A tyrosine on one of the target's helices lies where the binder's framework and its CDR2 and CDR3 loops converge, amid a surface of phenylalanines, amides and aspartates. The target is a DUF3310 domain-containing protein from Komagataeibacter, and the binder is a nanobody of 126 residues. Every structure here is computed, and every outcome is a prediction drawn from a modelled interface, with nothing measured.

Target sequence: MPTDVDFGTYRGEWLEGFDSIHGTPATRGAHYQAGQFQAWDVSRYLSGDMAQAWQYVYRCGRKGSEQDAVTDLRKAVDFIEDWLAHDPEPNQRASTGDIPDEVFFTLDQWRLFALNDIQYADHNGAADTAESAVKTIKREIARREAA

Starting nanobody: QVQLVESGGGLVQAGGSLRLSCAASGRTDSLQSVGWFRQAQGKEREFVATIYFIDSHTYYTNSVKGRFTISRDDATNTVYLQMNSLKPEDTAIYYCAAAGKRFGLNPENPAKYDYWGQGTQVTVSS

Predicted structure:
Amino acid sequence: MPTDVDFGTYRGEWLEGFDSIHGTPATRGAHYQAGQFQAWDVSRYLSGDMAQAWQYVYRCGRKGSEQDAVTDLRKAVDFIEDWLAHDPEPNQRASTGDIPDEVFFTLDQWRLFALNDIQYADHNGAADTAESAVKTIKREIARREAA
Amino acid sequence: QVQLVESGGGLVQAGGSLRLSCAASGRTDSLQSVGWFRQAQGKEREFVATIYFIDSHTYYTNSVKGRFTISRDDATNTVYLQMNSLKPEDTAIYYCAAAGKRFGLNPENPAKYDYWGQGTQVTVSS
């Protein structure tokens, strides 16, 4: 369960947690708590573009305004499309990350399908699955812009 | 509390077709997805396909894309795997598996599935 020694998993976004301690992952490695999930726990195993897309889909709507949410989703699409444009290769590490049940059940279904598609596409080099993620994200952008 | 029964396996010539069925009974209203896995003699269990119930979202392993189709009949709680253009390397015991806790992120991971059938043999002769 949580311990007092884990600095990174408490602070949310991996960039914030990583920046807010002495800048050394070694002081945070063995101290991460299993009970505090960070997007970094999945995205560190993904290829660069897909890691960025995954993080933007995960964080969407959790911070900032509605326009910030739409911007996050547009960035996620941009990264997936860059991945598609550069002859993607399978990344066997992409299936390593997982979301614990207590976090999983708090997430919207559109988000979970997009996250799963991104991770699956990266693992398999699967362009059709990446295109499915883009379709899901664009549908959510349209939904938010019509509200 | 959920029971899965596969059927439709058998012997078929290369290039032929089979349709596997997975009938679910018991507390099926809590199921989120059903997948098919296969295990060839002397090999590890391999992911084939999964369908998610809420929006019929599907995943296929690369070697079956375009040849296999997973589908669901909500009225009968039955999931089908239509297998076309069968090859000798498709020879295996096919298992259906169901997830009841969540969507089953990482659908290729058998640990994400809570219930398993007994399996049905598919043999593709050359």

Residues are numbered sequentially along each chain, without an antibody numbering scheme. Each step mutates the parent sequence, meaning the best binder so far, and is judged against it.

How does Y52D alter the way the binder recognises the target? Y52, in CDR2, rests against target F113 and hydrogen-bonds to target N116.

Predicted recognition worsens sharply, and the mutation is dropped. No reliable bound arrangement emerges. A likely reason is that aspartate puts a charge beside a phenyl ring, where it must shed water with little in return.

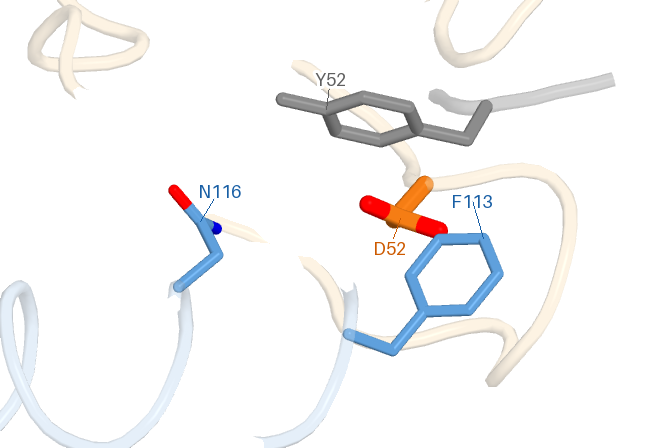
Y52D beside target F113 and N116, with the old side chain gray, the new one orange and target residues blue. Only one of the repeated predictions is pictured each time, with dashes for its possible hydrogen bonds; a bond that most other predictions lack is treated as absent in the text.

What happens to affinity when N106Y and K112Y are introduced into CDR3? Binder N106 hydrogen-bonds to target Q119, the backbone of G97 and, through its own backbone, N116. Binder K112 forms a salt bridge with target D98.

Predicted affinity falls, so neither is kept. The binder shifts, with Y106 lying against target S95 and Q119, and Y112 hydrogen-bonding to target D98. The lost hydrogen bonds or the lost charge pair could be responsible.

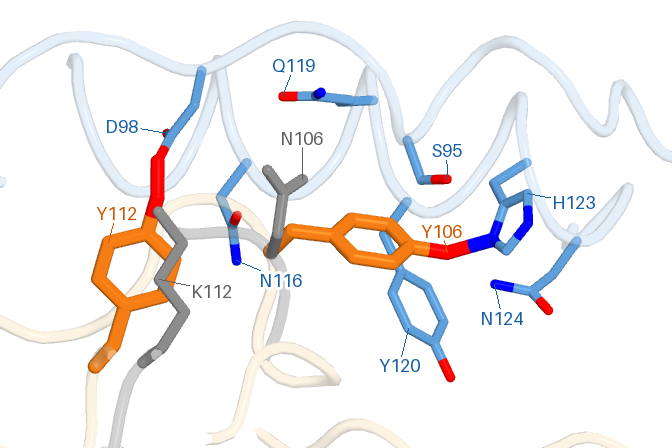
N106Y and K112Y with target S95, D98, N116 and Q119.

If the parent sequence acquires D55S and R102I, which way would binding move? D55, in CDR2, touches target F113. R102, in CDR3, pairs with target D98 and D101, hydrogen-bonds to the I99 backbone and lies across F104 and F105.

Steeply downward, by prediction, and the parent sequence stands. The variant cannot be placed with confidence. Isoleucine lacks arginine's reach and polar tip, a plausible cause, though this step cannot separate the mutations.

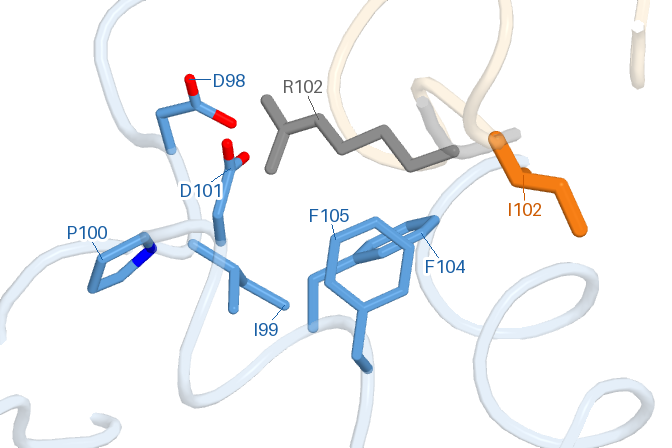
R102I with target D98, I99, D101, F104 and F105.

How do Y52V and L105I alter recognition? Binder Y52 meets target F113 and N116, while L105, in CDR3, sits against target I99 and N116.

Modelled recognition improves, and both mutations join the parent sequence. V52 still touches target F113 but gives up the hydrogen bond, and I105 keeps the leucine's partners. Binder Y59 stops packing against target D117. Set beside Y52D, this suggests that a nonpolar contact is enough at position 52, although the contacts do not explain the gain and neither mutation can claim it alone.

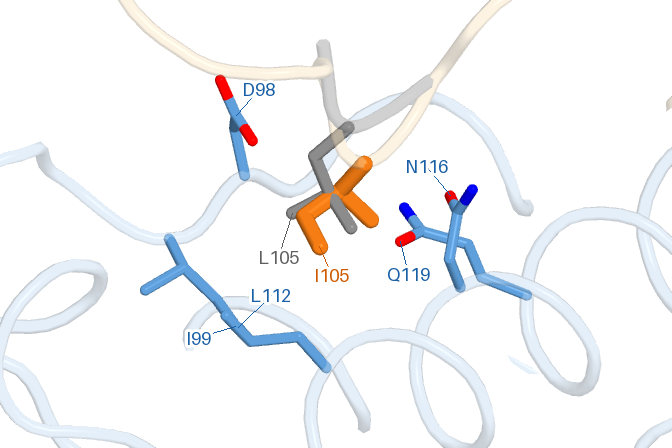
L105I with target I99, L112, N116 and Q119.

What happens to affinity when the binder takes on Q32D and E108P? Q32, in CDR1, has no lasting contact with the target. E108, in CDR3, leans on target Y120 and H123 and hydrogen-bonds to H123 and N124.

Computed affinity falls heavily, and the pair is discarded. No convincing complex forms in the model. Proline cannot make glutamate's hydrogen bonds and constrains the backbone, so it is the likelier cause, but Q32D may contribute.

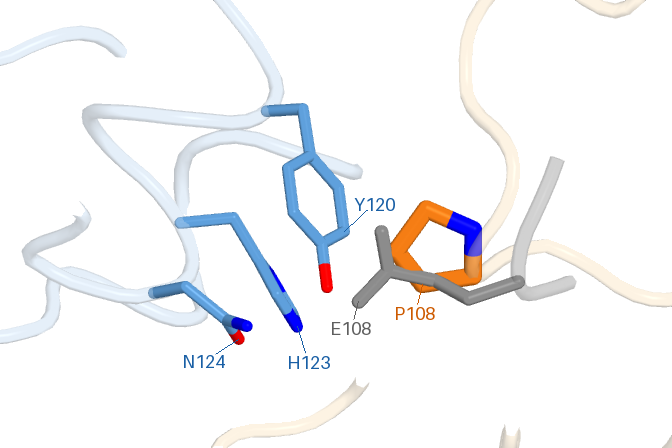
E108P with target Y120, H123 and N124.

Suppose the parent sequence acquires Y59D: where would binding go? This CDR2 tyrosine hydrogen-bonds to target N116 and D117 and rests on target Y120.

Far downward, the model predicts, so Y59 stays. The variant has no dependable placement. Aspartate removes the ring and brings a negative charge toward target D117, probably turning an attraction into a repulsion.

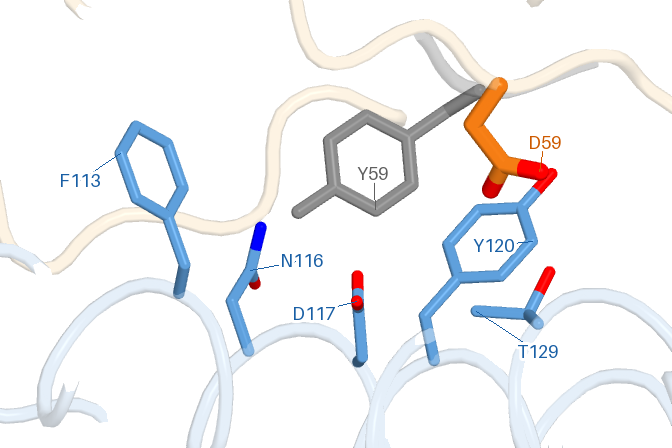
Y59D with target N116, D117 and Y120.

How does I105Y change the binder's recognition of the target? The isoleucine, in the middle of CDR3, contacts target I99 and N116.

Recognition is predicted to improve, and Y105 is carried forward. In an adjusted pose, it fits against target I99, F104, L115, N116 and Q119, and hydrogen-bonds to target W54, Q119 and the L115 backbone. Binder N106 loses its contact with target S95. The larger ring seems to fill a partly nonpolar recess more completely than isoleucine does.

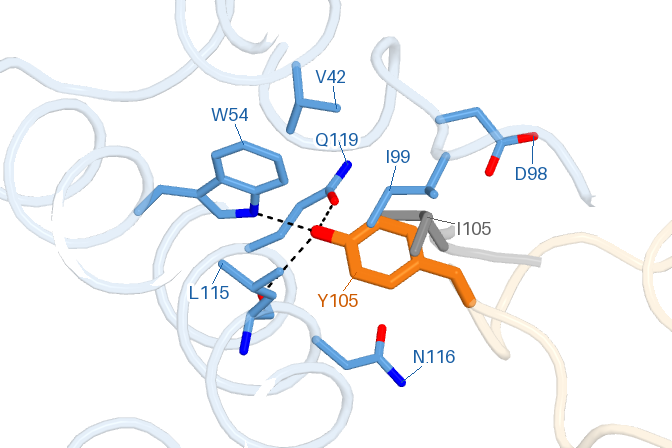
I105Y with target W54, I99, L115, N116 and Q119.

What becomes of affinity when R102G is introduced? In the current parent sequence, R102 forms a salt bridge with target D101 and lies along target F104 and F105.

Expected affinity falls, and the mutation is set aside. The binder moves, and G102 only grazes target F18, F104 and F105. With no side chain, it presumably leaves the aromatic patch poorly covered and target D101 without this partner.

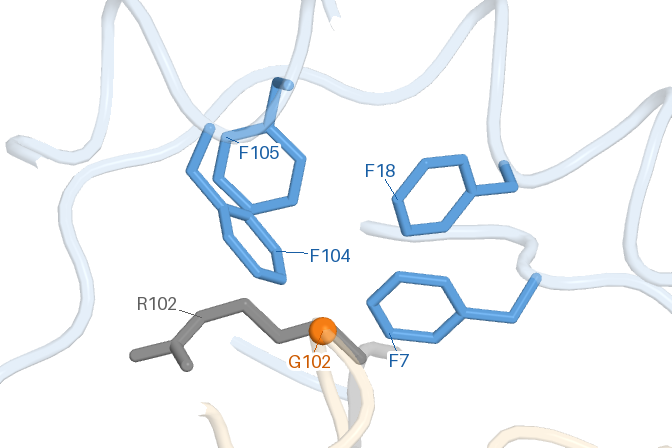
R102G with target F18, F104 and F105.

Which direction would binding take if the parent sequence acquired N106D? Binder N106 hydrogen-bonds to the backbone of target G97, and its own backbone bonds to target N116.

Sharply downward, according to the prediction, so N106 remains. The model finds no trustworthy pose. Aspartate is about the size of asparagine, but its side chain cannot donate a hydrogen bond, and its charge may be unwelcome near target D98.

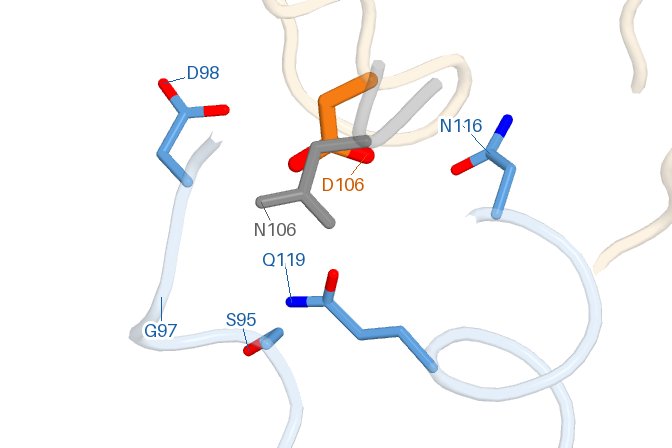
N106D with target G97, D98, N116 and Q119.

How does A111Y affect recognition of the target? This CDR3 alanine makes no persistent contact across the interface.

Computed recognition worsens greatly, and the alanine is retained. The tyrosine finds no steady partner either, but the binder shifts and its Y105 loses the hydrogen bond to the backbone of target L115. The harm appears indirect, perhaps because the added bulk disturbs the shape of the loop.

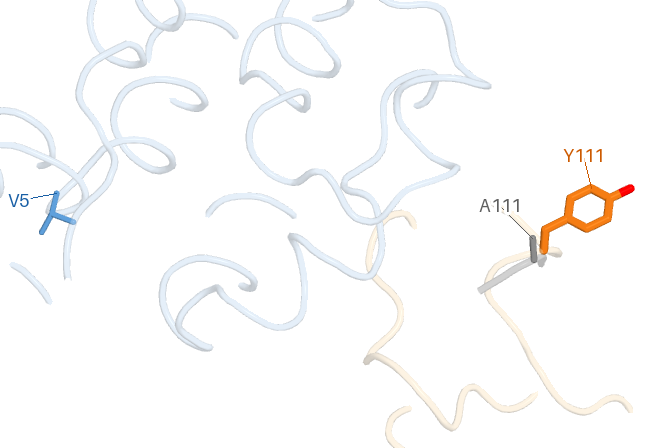
A111Y with target V5.

What happens to affinity when D55G is introduced into CDR2? The aspartate lies against target F113.

Predicted affinity holds about steady, and the parent sequence is unchanged. The pose adjusts and G55 makes no lasting contact, so the aspartate's contact seems dispensable. That points toward R102I as the cause of the earlier loss with D55S, without proving it.

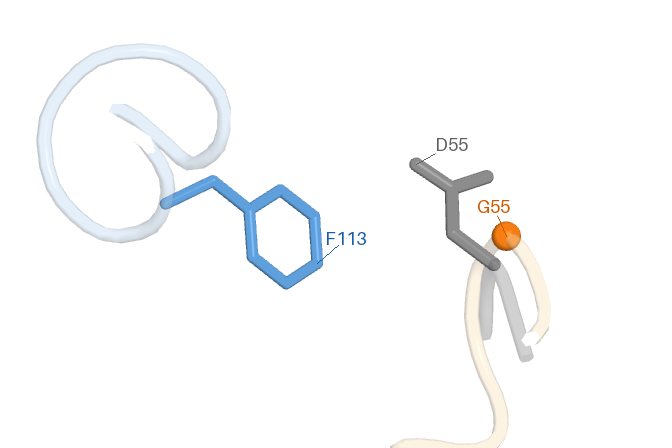
D55G with target F113.

If R102Y enters the parent sequence, which way would binding move? The binder's arginine still pairs with target D101 and covers target F104 and F105.

Upward, the model predicts, and Y102 is adopted. It hydrogen-bonds to target D101 and packs against D101 and F104. As the binder resettles, its K101 reaches target F105, while CDR2 gives up I54's contact with target Q109, D55's with target F113 and H57's hydrogen bond to target D117. Position 102 apparently needs no charge: a long side chain with a flat face and a hydrogen-bond donor, features that arginine and tyrosine share, may be what suits it.

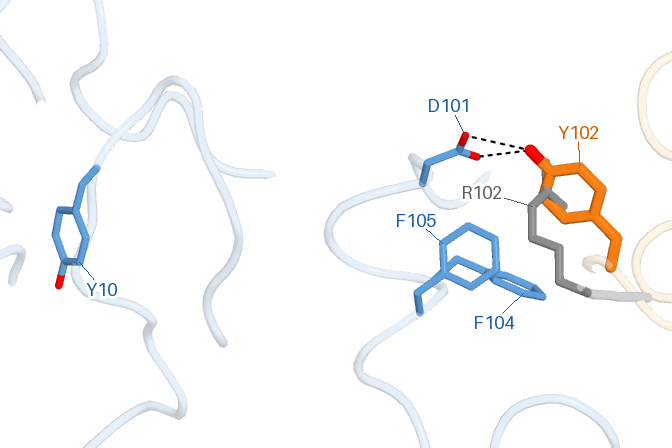
R102Y with target D101, F104 and F105.

How does K112H alter the way the target is recognised? The lysine, late in CDR3, forms a salt bridge with target D98.

Predicted recognition becomes much worse, so K112 stays. No bound pose can be assigned reliably. Histidine is shorter and mostly uncharged at neutral pH, so it probably cannot sustain the bridge, a reading consistent with the earlier step containing K112Y.

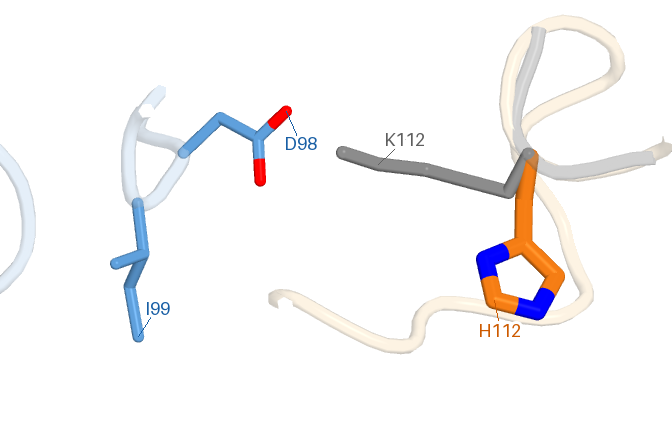
K112H with target D98 and I99.

What happens to affinity when F103R and Y105L arrive together in CDR3? Binder F103 nestles among target F104, Q109, L112 and F113, and binder Y105 now rests on target I99, F104, L112 and N116.

Modelled affinity drops steeply, and both are rejected. R103 trades those contacts for a salt bridge with target D101, and L105 touches target F113 and N116. In the altered pose CDR2 regains its former contacts, but binder Y102 loses target D101 and binder N106 loses its backbone bond to target N116. The new charge pair seems a poor exchange for nonpolar packing, though either mutation could account for the fall.

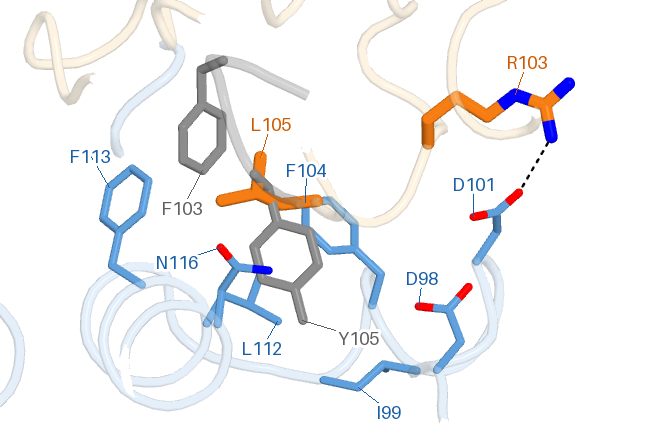
F103R and Y105L with target I99, D101, F104, L112, F113 and N116.

Were the parent sequence to acquire Y105L alone, where would binding move? The tyrosine's partners are again target I99, F104, L112 and N116.

A long way down, by prediction, and Y105 is kept. Leucine reaches target I99, L115 and N116 but misses F104 and L112. The binder shifts, its D55 and H57 recover contacts, and its Y102 again loses target D101. This mutation is thus enough for a large predicted loss, perhaps because the ring both fills the recess and positions the surrounding loop.

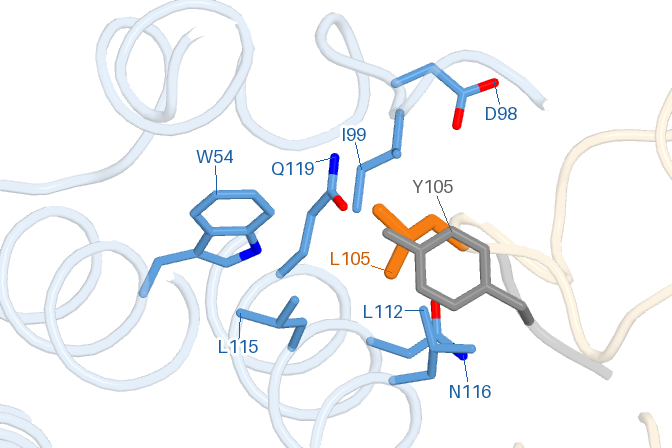
Y105L with target I99, L112, L115 and N116.

How does F103I alter recognition? The binder's phenylalanine lies on the helical patch formed by target F104, Q109, L112 and F113.

Recognition is computed to worsen severely, and F103 remains. The variant yields no credible complex. Since isoleucine is also nonpolar, the patch probably calls for the size and flat shape of a ring as well.

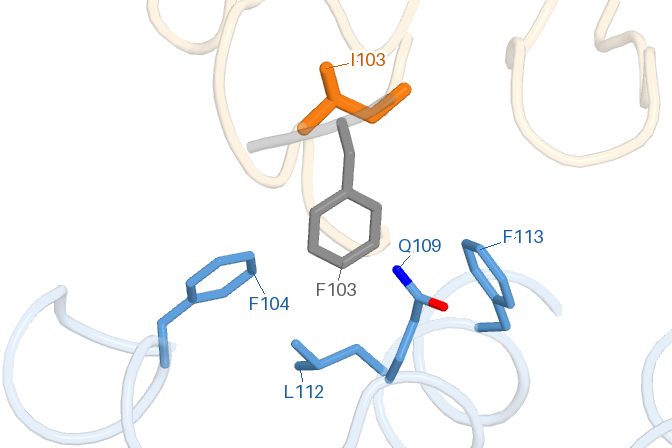
F103I with target F104, Q109, L112 and F113.

What does affinity do when I54E and G104N are introduced? I54, in CDR2, presses on target F113, and G104, in CDR3, only brushes target N116.

Predicted affinity falls a great deal, so neither is carried forward. In a changed pose, E54 hydrogen-bonds to target Q109 and still touches F113, while binder N104 meets target F113 and bonds through its backbone to target N116. These added contacts do not explain the loss. Polar groups crowding a phenyl ring, or strain from replacing glycine, might.

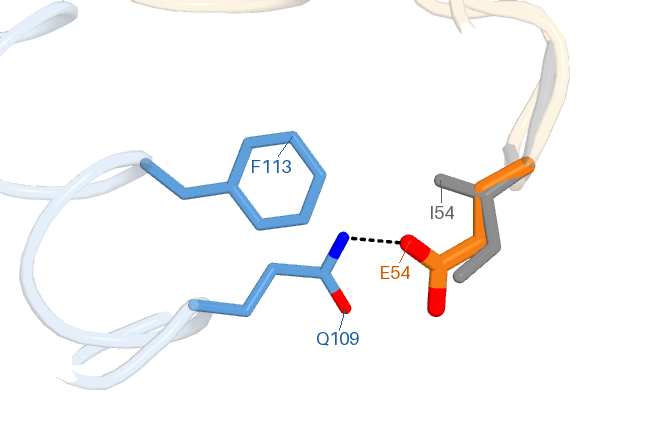
I54E with target Q109 and F113.

If the parent sequence acquires I54K and Y59F in CDR2, which direction would binding move? I54 contacts target F113, while Y59 hydrogen-bonds to target N116 and D117 and lies against target Y120.

Strongly downward, the model predicts, and the parent sequence stands. The binder's placement becomes uncertain. Phenylalanine lacks the hydroxyl for those hydrogen bonds, and lysine brings a charge to a nonpolar contact, so either or both may be responsible.

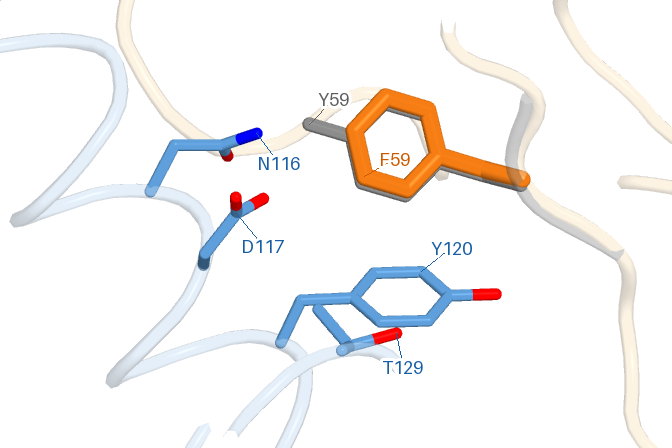
Y59F with target N116, D117 and Y120.

The best design overall carries Y52V, R102Y and L105Y, the last reached by way of isoleucine. It is predicted to bind far better than the starting nanobody, and its interface is modelled with confidence.

Final nanobody: QVQLVESGGGLVQAGGSLRLSCAASGRTDSLQSVGWFRQAQGKEREFVATIVFIDSHTYYTNSVKGRFTISRDDATNTVYLQMNSLKPEDTAIYYCAAAGKYFGYNPENPAKYDYWGQGTQVTVSS

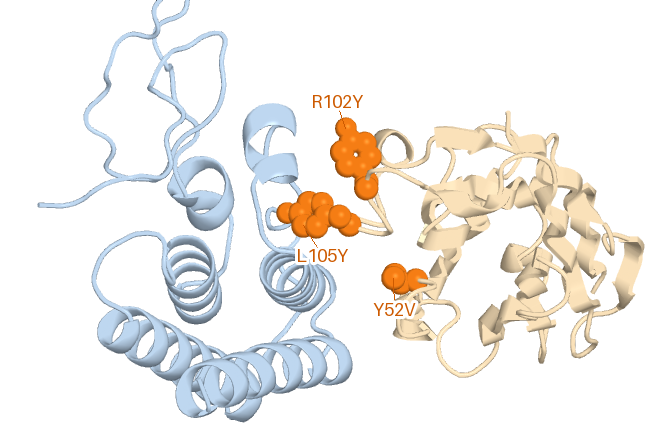
The whole final complex, with the target pale blue, the binder pale orange and the side chains that differ from the start as orange spheres.

Against this target, the predictions favor aromatic side chains in CDR3: tyrosine at 102 to meet target D101 and F104, phenylalanine at 103 to cover target F104, L112 and F113, and tyrosine at 105 to fill the space by target I99 and N116. In CDR2 they favor nonpolar residues at 52 and 54 against target F113, while position 55 tolerates losing its side chain.

Around this core, the favored design keeps polar partners: Y59 for target N116 and D117, a neutral N106 for target N116, E108 for target H123 and N124, and a positive K112 for target D98. Binder F47, Y59, Y60, P107 and E108 surround target Y120, and binder K65 pairs with target D128. The framework contacts and P107 are untested, and the evidence for binder positions 54 and 108 comes only from paired mutations.

The predictions argue against aspartate at binder positions 52, 59 and 106, against replacing the CDR3 rings with smaller aliphatic side chains, and against a bulky ring at 111, even though that position makes no steady contact with the target.